The DUF6624 domain-containing protein from Gammaproteobacteria presents a chemically mixed site. Nonpolar side chains on its helices and strands lie among acidic and basic ones, so a binder must cover greasy surface while accommodating nearby charges. Here a nanobody (VHH) is varied against this site. All structures are computed, and each outcome reflects a prediction of interface quality, not a measurement.

Target: MHQRNASRLKEIIRAHCWPGISLVGEEASKAAWLVAQHSVSEAGFMAECVHLLEEAVAKDDAEGWHLAFLQDRVRTLAGEPQYYGTQFDVDENGWPTPFPIKDPASVNERRAQLGLDSLEERLGQMTEQERKRRANSQHAS

Starting binder: QVQLQESGGGLVQAGGSLRLSCAASGNIFIYYDMGWYRQAPGKEREFVAAIDPDGITGYADSVKGRFTISRDNAKNTVYLQMNSLKPEDTAVYYCASNMGKYWGQGTQVTVSS

Backbone model:
């Protein structure tokens, strides 16, 4: 029964489509998105969730960044370049680095369409948080 | 180099409790949702619980109401409080991050009747 959360989400989708903010509220809609994000052994189901989430976002019934993250996760798990640069790895020295991005020269235009800040702003935030973590360590210097 | 290290597993009687910990090296913890998964012998690895950086949680139906995931960002540690344990919860428990790119070595939980 390792797919019970995915099965519960499938039941809601069958009855109502994506569990958007108007149907379940903001917090429950985020929890549904989190379940989809972790359905990593069910690539077909995740792709279906992306499609349904696109429709909900177009109606302002879900967050654009939820779509960006889920779509990028589906692509990265498939070994394909991501669209929005939302999925990050760490390099050999522990600094954040994005997984490959499709057509990176236009990534910020795509991010803006879903309400995301620029890739440089996001990477800068992550990098600064890591810099502060290292500086606060008694052994970082 | 990112490492995840689970601890807190063991043998417990049905109805008992255990608390698992997952310590993360590096800064991966702050930026990613973290998850717990489990794998019983001869079964596929299955989702148990997840928590995002803002503290929003999700659970498998089989553990909801009995298990609680939490995180301590200052310690780069995620926890799984496991209450009302059943023999069916017997498995190796893994923490994972970054879409399953980084996994811990696992900790055995055995629930005897």
């Amino acid at each position: 029964m390792h797919q019970r959360n995915a099965s519960r989400l499938k039941e809601i989708i069958r009855a109502h489509c994506w569990p958007g903010i108007s149907l379940v509220g903001e917090e429950a809609s985020k929890a549904a998105w989190l379940v989809a994000q972790h359905s990593v052994s069910e690539a077909g189901f995740m792709a279906e969730c992306v499609h349904l989430l696109e429709e909900a976002v177009a109606k302002d019934d879900a967050e654009g960044w939820h779509l960006a993250f889920l779509q990028d996760r589906v692509r990265t798990l498939a070994g394909e370049p991501q669209y929005y640069g939302t999925q990050f790895d760490v390099d050999e020295n522990g600094w954040p680095t994005p997984f490959p991005i499709k057509d990176p020269a236009s990534v910020n235009e795509r991010r803006a369409q879903l309400g995301l800040d620029s890739l440089e702003e996001r990477l800068g935030q992550m990098t600064e948080q890591e810099r502060k973590r290292r500086a606060n360590s008694q052994h970082a210097s | 180099q990112v490492q995840l290290q689970e601890s807190g597993g063991g043998l417990v009687q049905a109805g008992g409790s255990l608390r698992l910990s997952c310590a993360a090296s590096g800064n991966i913890f702050i930026y990613y949702d973290m998850g717990w998964y489990r794998q019983a012998p001869g079964k596929e690895r299955e989702f148990v619980a997840a928590i995002d950086p803002d503290g929003i949680t999700g659970y498998a139906d089989s553990v909801k109401g009995r298990f609680t995931i939490s995180r301590d960002n200052a310690k780069n540690t995620v926890y799984l409080q496991m209450n009302s344990l059943k023999p069916e919860d017997t498995a190796v428990y893994y923490c994972a991050s970054n879409m399953g790119k980084y996994w811990g070595q696992g900790t055995q939980v055995t629930v005897s009747s």

Numbering runs sequentially along each chain and follows no antibody scheme. Each step is built on, and compared with, the best design so far.

## Step 1: N27G, Y31F, K101Q

In the binder's CDR1, N27 hydrogen-bonds to target E130 and Y31 rests on target M126. In CDR3, K101 forms a salt bridge with target D89. If the binder undergoes N27G, Y31F and K101Q, its complex is predicted to form more readily, and all three are kept.

The pose shifts: F31 lies against target M126 and Q129, Q101 meets target F99, and binder I28 reaches target P96, while G27 makes little contact. Added nonpolar contact may outweigh the lost polar pairings, though no replacement can be credited alone.

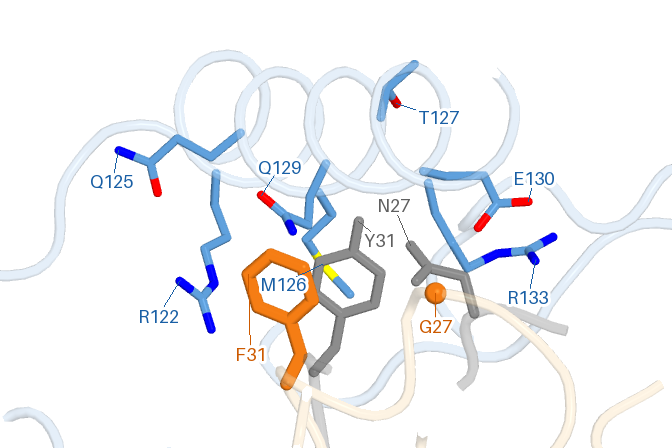
Y31F and N27G near target M126, Q129 and E130, with old side chains gray, new ones orange and target residues blue. The close-ups each come from a single predicted structure, whose polar contacts are dashed; the discussion ignores those that don't recur across predictions.

## Step 2: I30Q

I30Q replaces a CDR1 side chain that leans on target Q129. The replacement pushes predicted binding essentially nowhere and is set aside. Q30 only grazes target Q129, E130 and R133, and CDR3 trades some contacts, suggesting that the isoleucine's packing is dispensable.

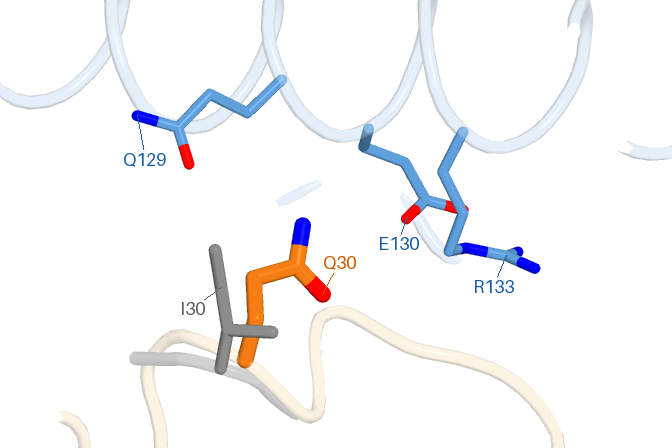
I30Q beside target Q129, E130 and R133.

## Step 3: Y32I, D33T, D52G, G58D

Binder D33 sits against target L34 and H38, while D52, in CDR2, touches target L34 and pairs with the charge of target K30. Binder Y32 and G58 make only glancing contact. Together, Y32I, D33T, D52G and G58D are predicted to be strongly unfavorable and are discarded.

No reliable pose emerges. Losing the salt bridge and placing an acid near target L34 and V35 are possible causes.

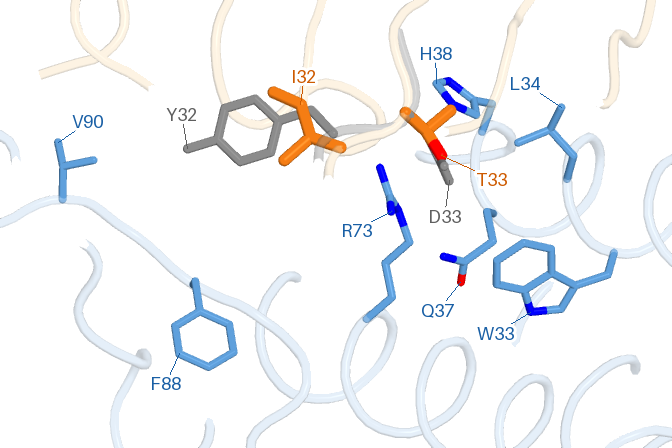
D33T and Y32I, laid onto the earlier design's pose, near target L34, H38 and F88.

## Step 4: N98S

In CDR3, N98 hydrogen-bonds to the backbone of target F88. If the binder undergoes N98S, its complex is expected to form about as readily, so asparagine stays. The S98 backbone bonds to target R73 instead, and one polar contact may simply compensate for the other.

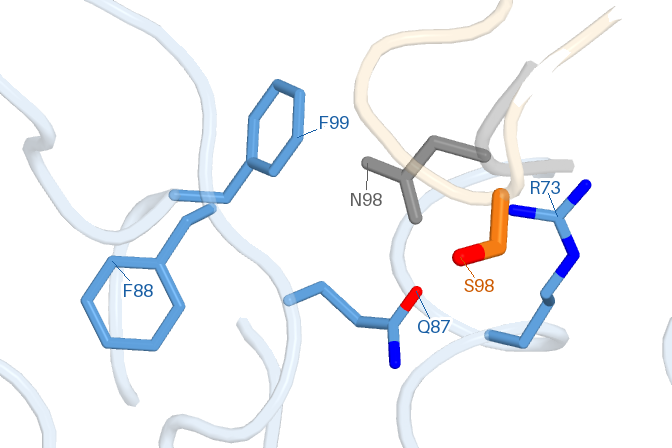
N98S among target R73, Q87 and F88.

## Step 5: A50Y, N98F, M99W

Binder A50 lies against target L34 and H38, N98 bonds to the target F88 backbone, and M99 contacts target R73 and Q87. A50Y, N98F and M99W push predicted binding sharply downward and are dropped. The binder cannot be placed with confidence, perhaps because the aromatic rings need more room than these positions offer.

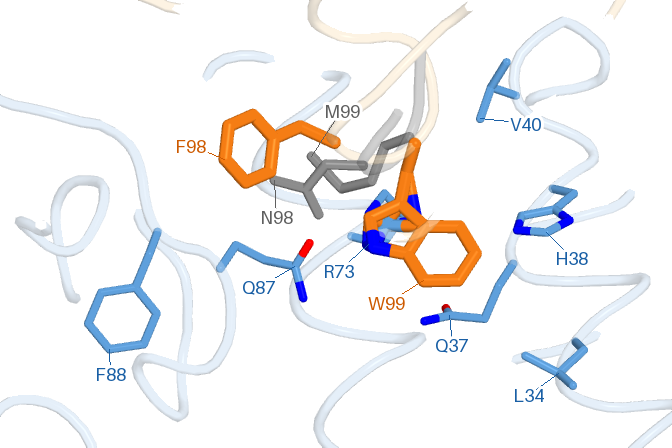
M99W and N98F near target H38, R73 and Q87.

## Step 6: G26Y, F31W, A50H, Y102M

Binder G26 skims target R133, F31 covers target M126 and Q129, A50 abuts target L34 and H38, and Y102 hydrogen-bonds to target D89. The computed verdict on G26Y, F31W, A50H and Y102M is strongly unfavorable, and none is retained.

Without a trustworthy pose, contacts cannot explain the result. Enlargement of A50, shared with the previous step, is one suspect.

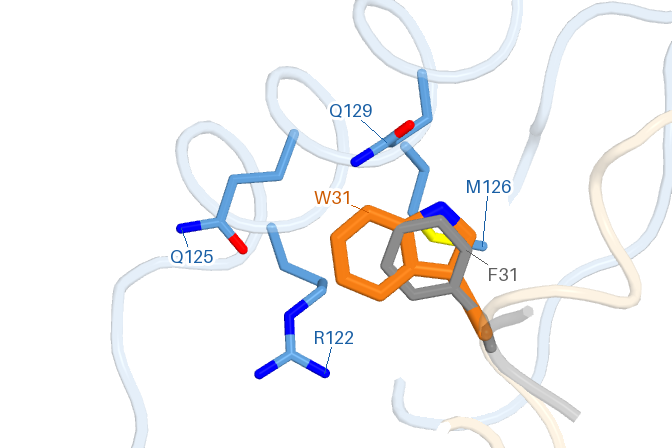
F31W beside target R122, Q125, M126 and Q129.

## Step 7: I28M

In CDR1, I28 rests on target V90 and P96. If the binder undergoes I28M, its complex is predicted to form more readily, making this the best design so far.

M28 keeps target P96 and exchanges target V90 for M126. Its longer, unbranched side chain probably spans the nonpolar surface between strand and helix better than isoleucine does.

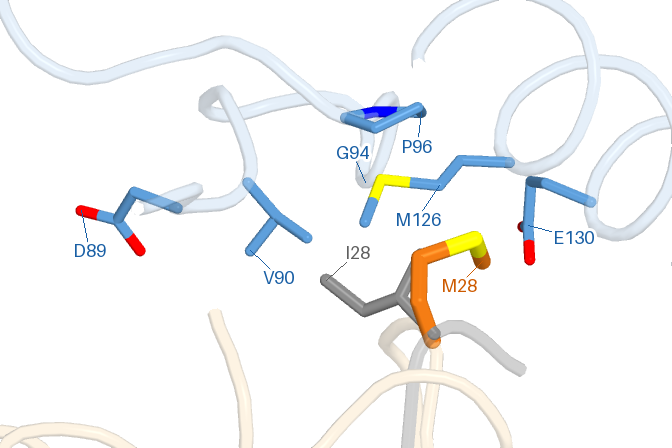
I28M among target V90, P96 and M126.

## Step 8: G27D, F31D

Binder G27 scarcely reaches target E130, whereas F31 lies along a target helix at R122, Q125, M126 and Q129. G27D and F31D push modelled binding steeply downward and are rejected.

Both aspartates merely brush the target, and binder M28 and I30 lose their contacts with target P96 and Q129, respectively. A short carboxylate, costly to remove from water, is probably a poor substitute for the broad phenyl ring.

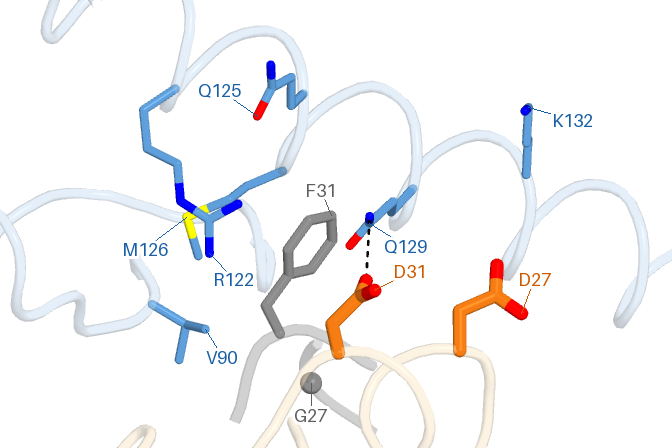
F31D and G27D near target M126, Q129 and K132.

## Step 9: M99D

In CDR3, M99 touches target R73, Q87 and F99. M99D is predicted to be unfavorable, so methionine remains. Of those partners, D99 keeps only R73, and it forms no salt bridge there. A nearby positive charge apparently does not repay the loss of methionine's reach and nonpolar surface.

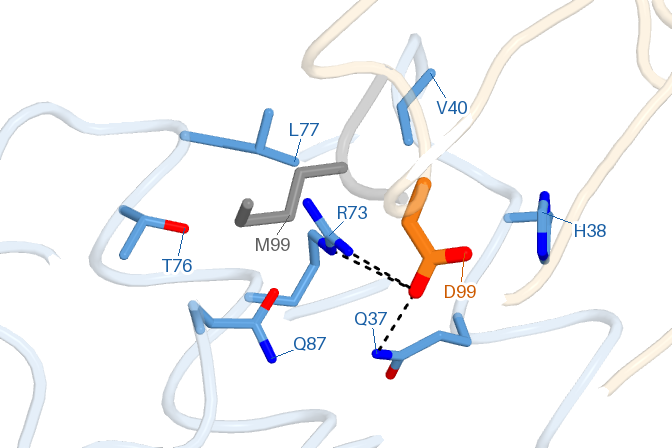
M99D near target R73, L77 and Q87.

## Step 10: F31M, I51Y, I56V, G58M

Binder F31 covers the target helix around M126. In CDR2, I56 leans on target K30, while I51 and G58 lightly touch target L34. If the binder undergoes F31M, I51Y, I56V and G58M, its complex is expected to form far less readily, and the set is discarded.

In a shifted pose, M58 meets target L34, but the other new side chains find no lasting partner. Loss of the ring at position 31 and added bulk at 58 could both contribute.

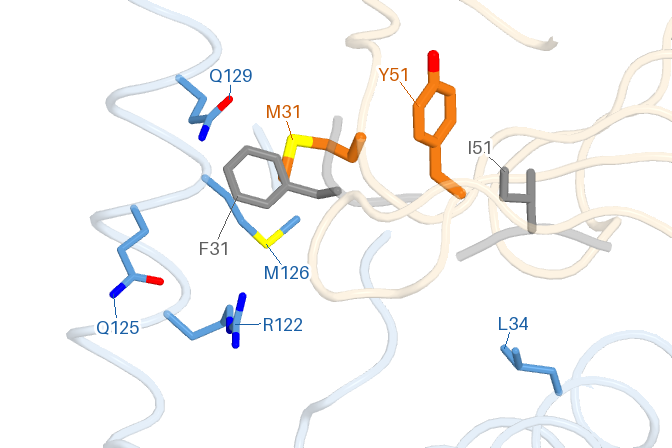
F31M and I51Y with target L34, M126 and Q129.

## Step 11: G26Q, M28F

Binder G26 has no consistent partner, and M28 bridges target P96 and M126. G26Q and M28F push predicted binding upward, and both are carried forward.

Q26 contacts target V90 and E130, while F28 spreads across target V90, P96, M126 and E130. Binder Y32 also gains target F69 and M126. The ring plausibly fills the space between strand and helix more completely, although its contribution cannot be separated from the glutamine's.

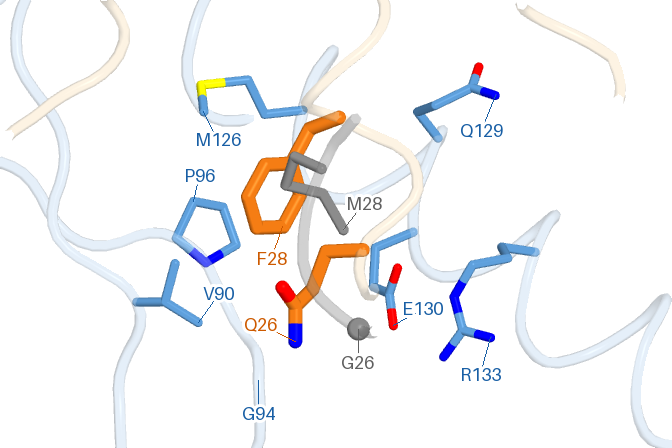
M28F and G26Q among target V90, P96, M126 and E130.

## Step 12: G35Y

At the end of CDR1, G35 just reaches target H38. G35Y is computed to be highly unfavorable, and glycine is retained.

The tyrosine makes only marginal contact with target H38, V40 and R73. The pose moves, and binder residues 25 to 27 lose contacts with target E130 and R133, suggesting that the extra bulk displaces the binder.

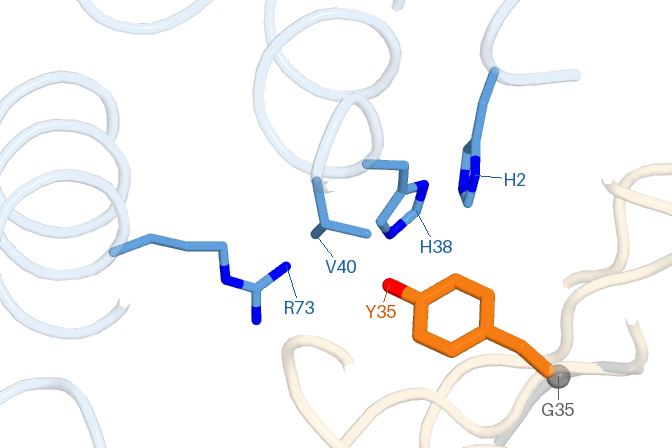
G35Y near target H38, V40 and R73, with the old binder laid onto the new pose.

## Step 13: I51V, T57A, N98G, G100H

Binder I51 and T57 sit loosely near target L34. In CDR3, N98 hydrogen-bonds to target Q37 and Q87 and lies against target R73, to which the G100 backbone also bonds. If the binder undergoes I51V, T57A, N98G and G100H, its complex is predicted to form more readily, and all four are adopted.

V51 and A57 remain peripheral. The G98 backbone bonds to target R73 and Q87, while H100 keeps its backbone bond and adds packing against target F99. Binder Q101 gains a hydrogen bond to target R73, and D33 gains one to target H38. Glycine's flexibility may help CDR3 settle, but no replacement is isolated.

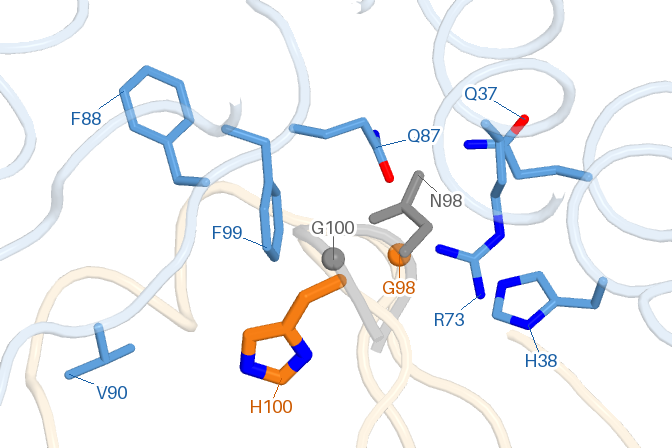
N98G and G100H near target R73, Q87 and F99.

## Step 14: Y32V

Binder Y32 contacts target F69 and M126 and hydrogen-bonds to the target T86 backbone. Y32V leaves predicted binding basically unmoved and is not kept. V32 only skims target R122, but binder M99 picks up target M126 and the CDR3 backbone gains hydrogen bonds, which may offset the loss.

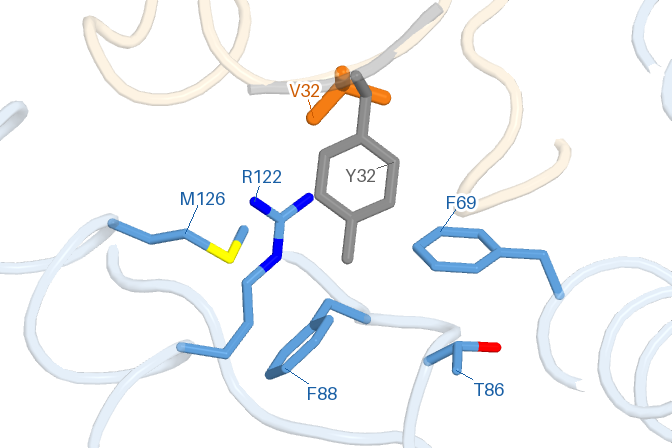
Y32V among target F69, T86, R122 and M126.

## Step 15: Y32N, A50M, Y59F

Binder Y32 engages target F69, T86 and M126, A50 fits against target L34 and H38, and Y59 has no regular partner. Y32N, A50M and Y59F are predicted to be very unfavorable and are dropped.

M50 contacts target L34, V35 and H38, F59 meets target Q3, and N32 is disengaged. The pose shifts, and binder F28 loses target E130. Since the tyrosine at 32 is replaceable by valine, crowding at 50 is a plausible cause, though the other replacements may contribute.

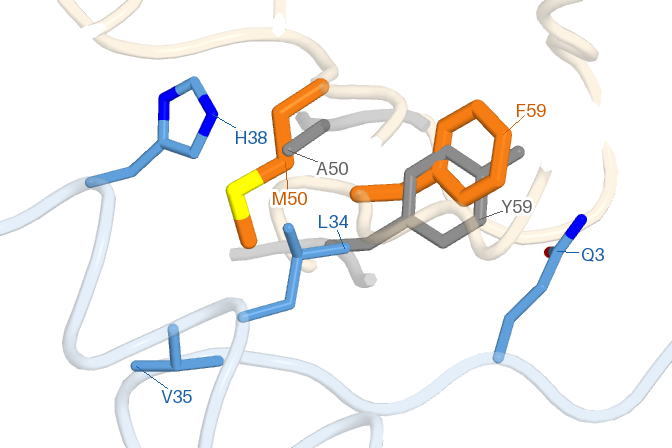
A50M and Y59F near target Q3, L34, V35 and H38.

## Step 16: G27L, D33E, D52M

The binder's G27 backbone bonds to target E130, D33 hydrogen-bonds to target H38, and D52 forms a salt bridge with target K30. G27L, D33E and D52M push computed binding far downward and are rejected.

L27 meets target R133, E33 keeps the histidine bond, and M52 touches target K30, W33, L34 and W65. The added packing probably cannot replace the salt bridge and the hydrogen bonds that binder H100 and Q101 lose with target R73.

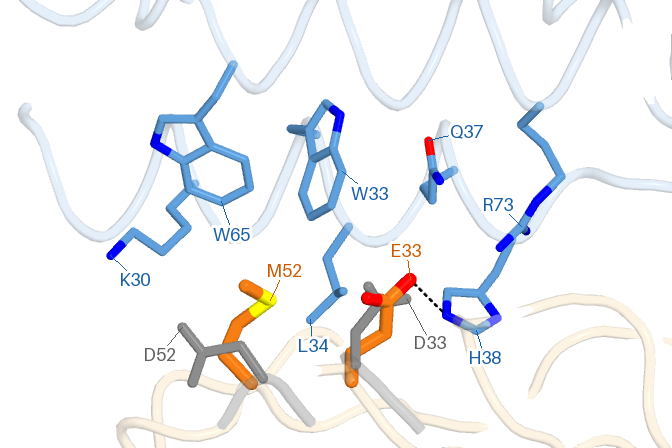
D33E and D52M near target K30, W33, H38 and W65.

## The final design

The overall best design comes from step 13 and is predicted to bind far better than the start. It carries G26Q, N27G, I28F, Y31F, I51V, T57A, N98G, G100H and K101Q.

Final binder: QVQLQESGGGLVQAGGSLRLSCAASQGFFIFYDMGWYRQAPGKEREFVAAVDPDGIAGYADSVKGRFTISRDNAKNTVYLQMNSLKPEDTAVYYCASGMHQYWGQGTQVTVSS

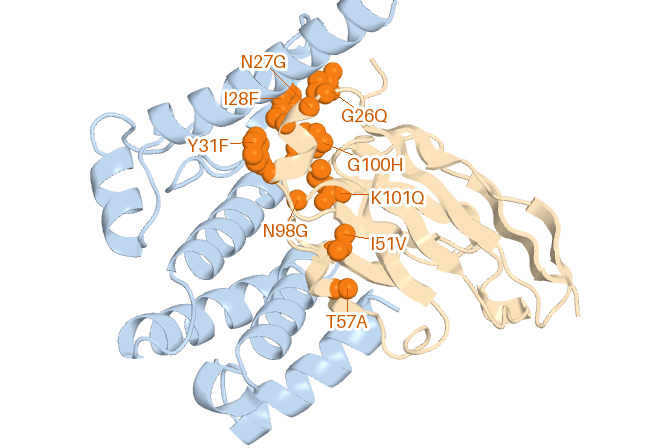
The final complex, with the target pale blue, the binder pale orange and side chains that differ from the start as orange spheres.

The predictions favor large nonpolar side chains at binder positions 28 and 31, where phenylalanines together cover target V90, P96, M126 and Q129. Only position 28 has support from a lone replacement. In CDR3, they favor methionine over aspartate at 99, within a loop that hydrogen-bonds to target R73 and Q87 through D89 and sets H100 and Y102 against target F99. Along the target helix from K30 to H38, the favored design pairs binder D52 with the lysine and surrounds the histidine with binder D33, Y37, F47 and A50.

Binder positions 30, 32 and 98 tolerate some change. The predictions argue against bulk at 35 and, from combined replacements only, against enlarging A50, giving up F31 or removing the charge at D52.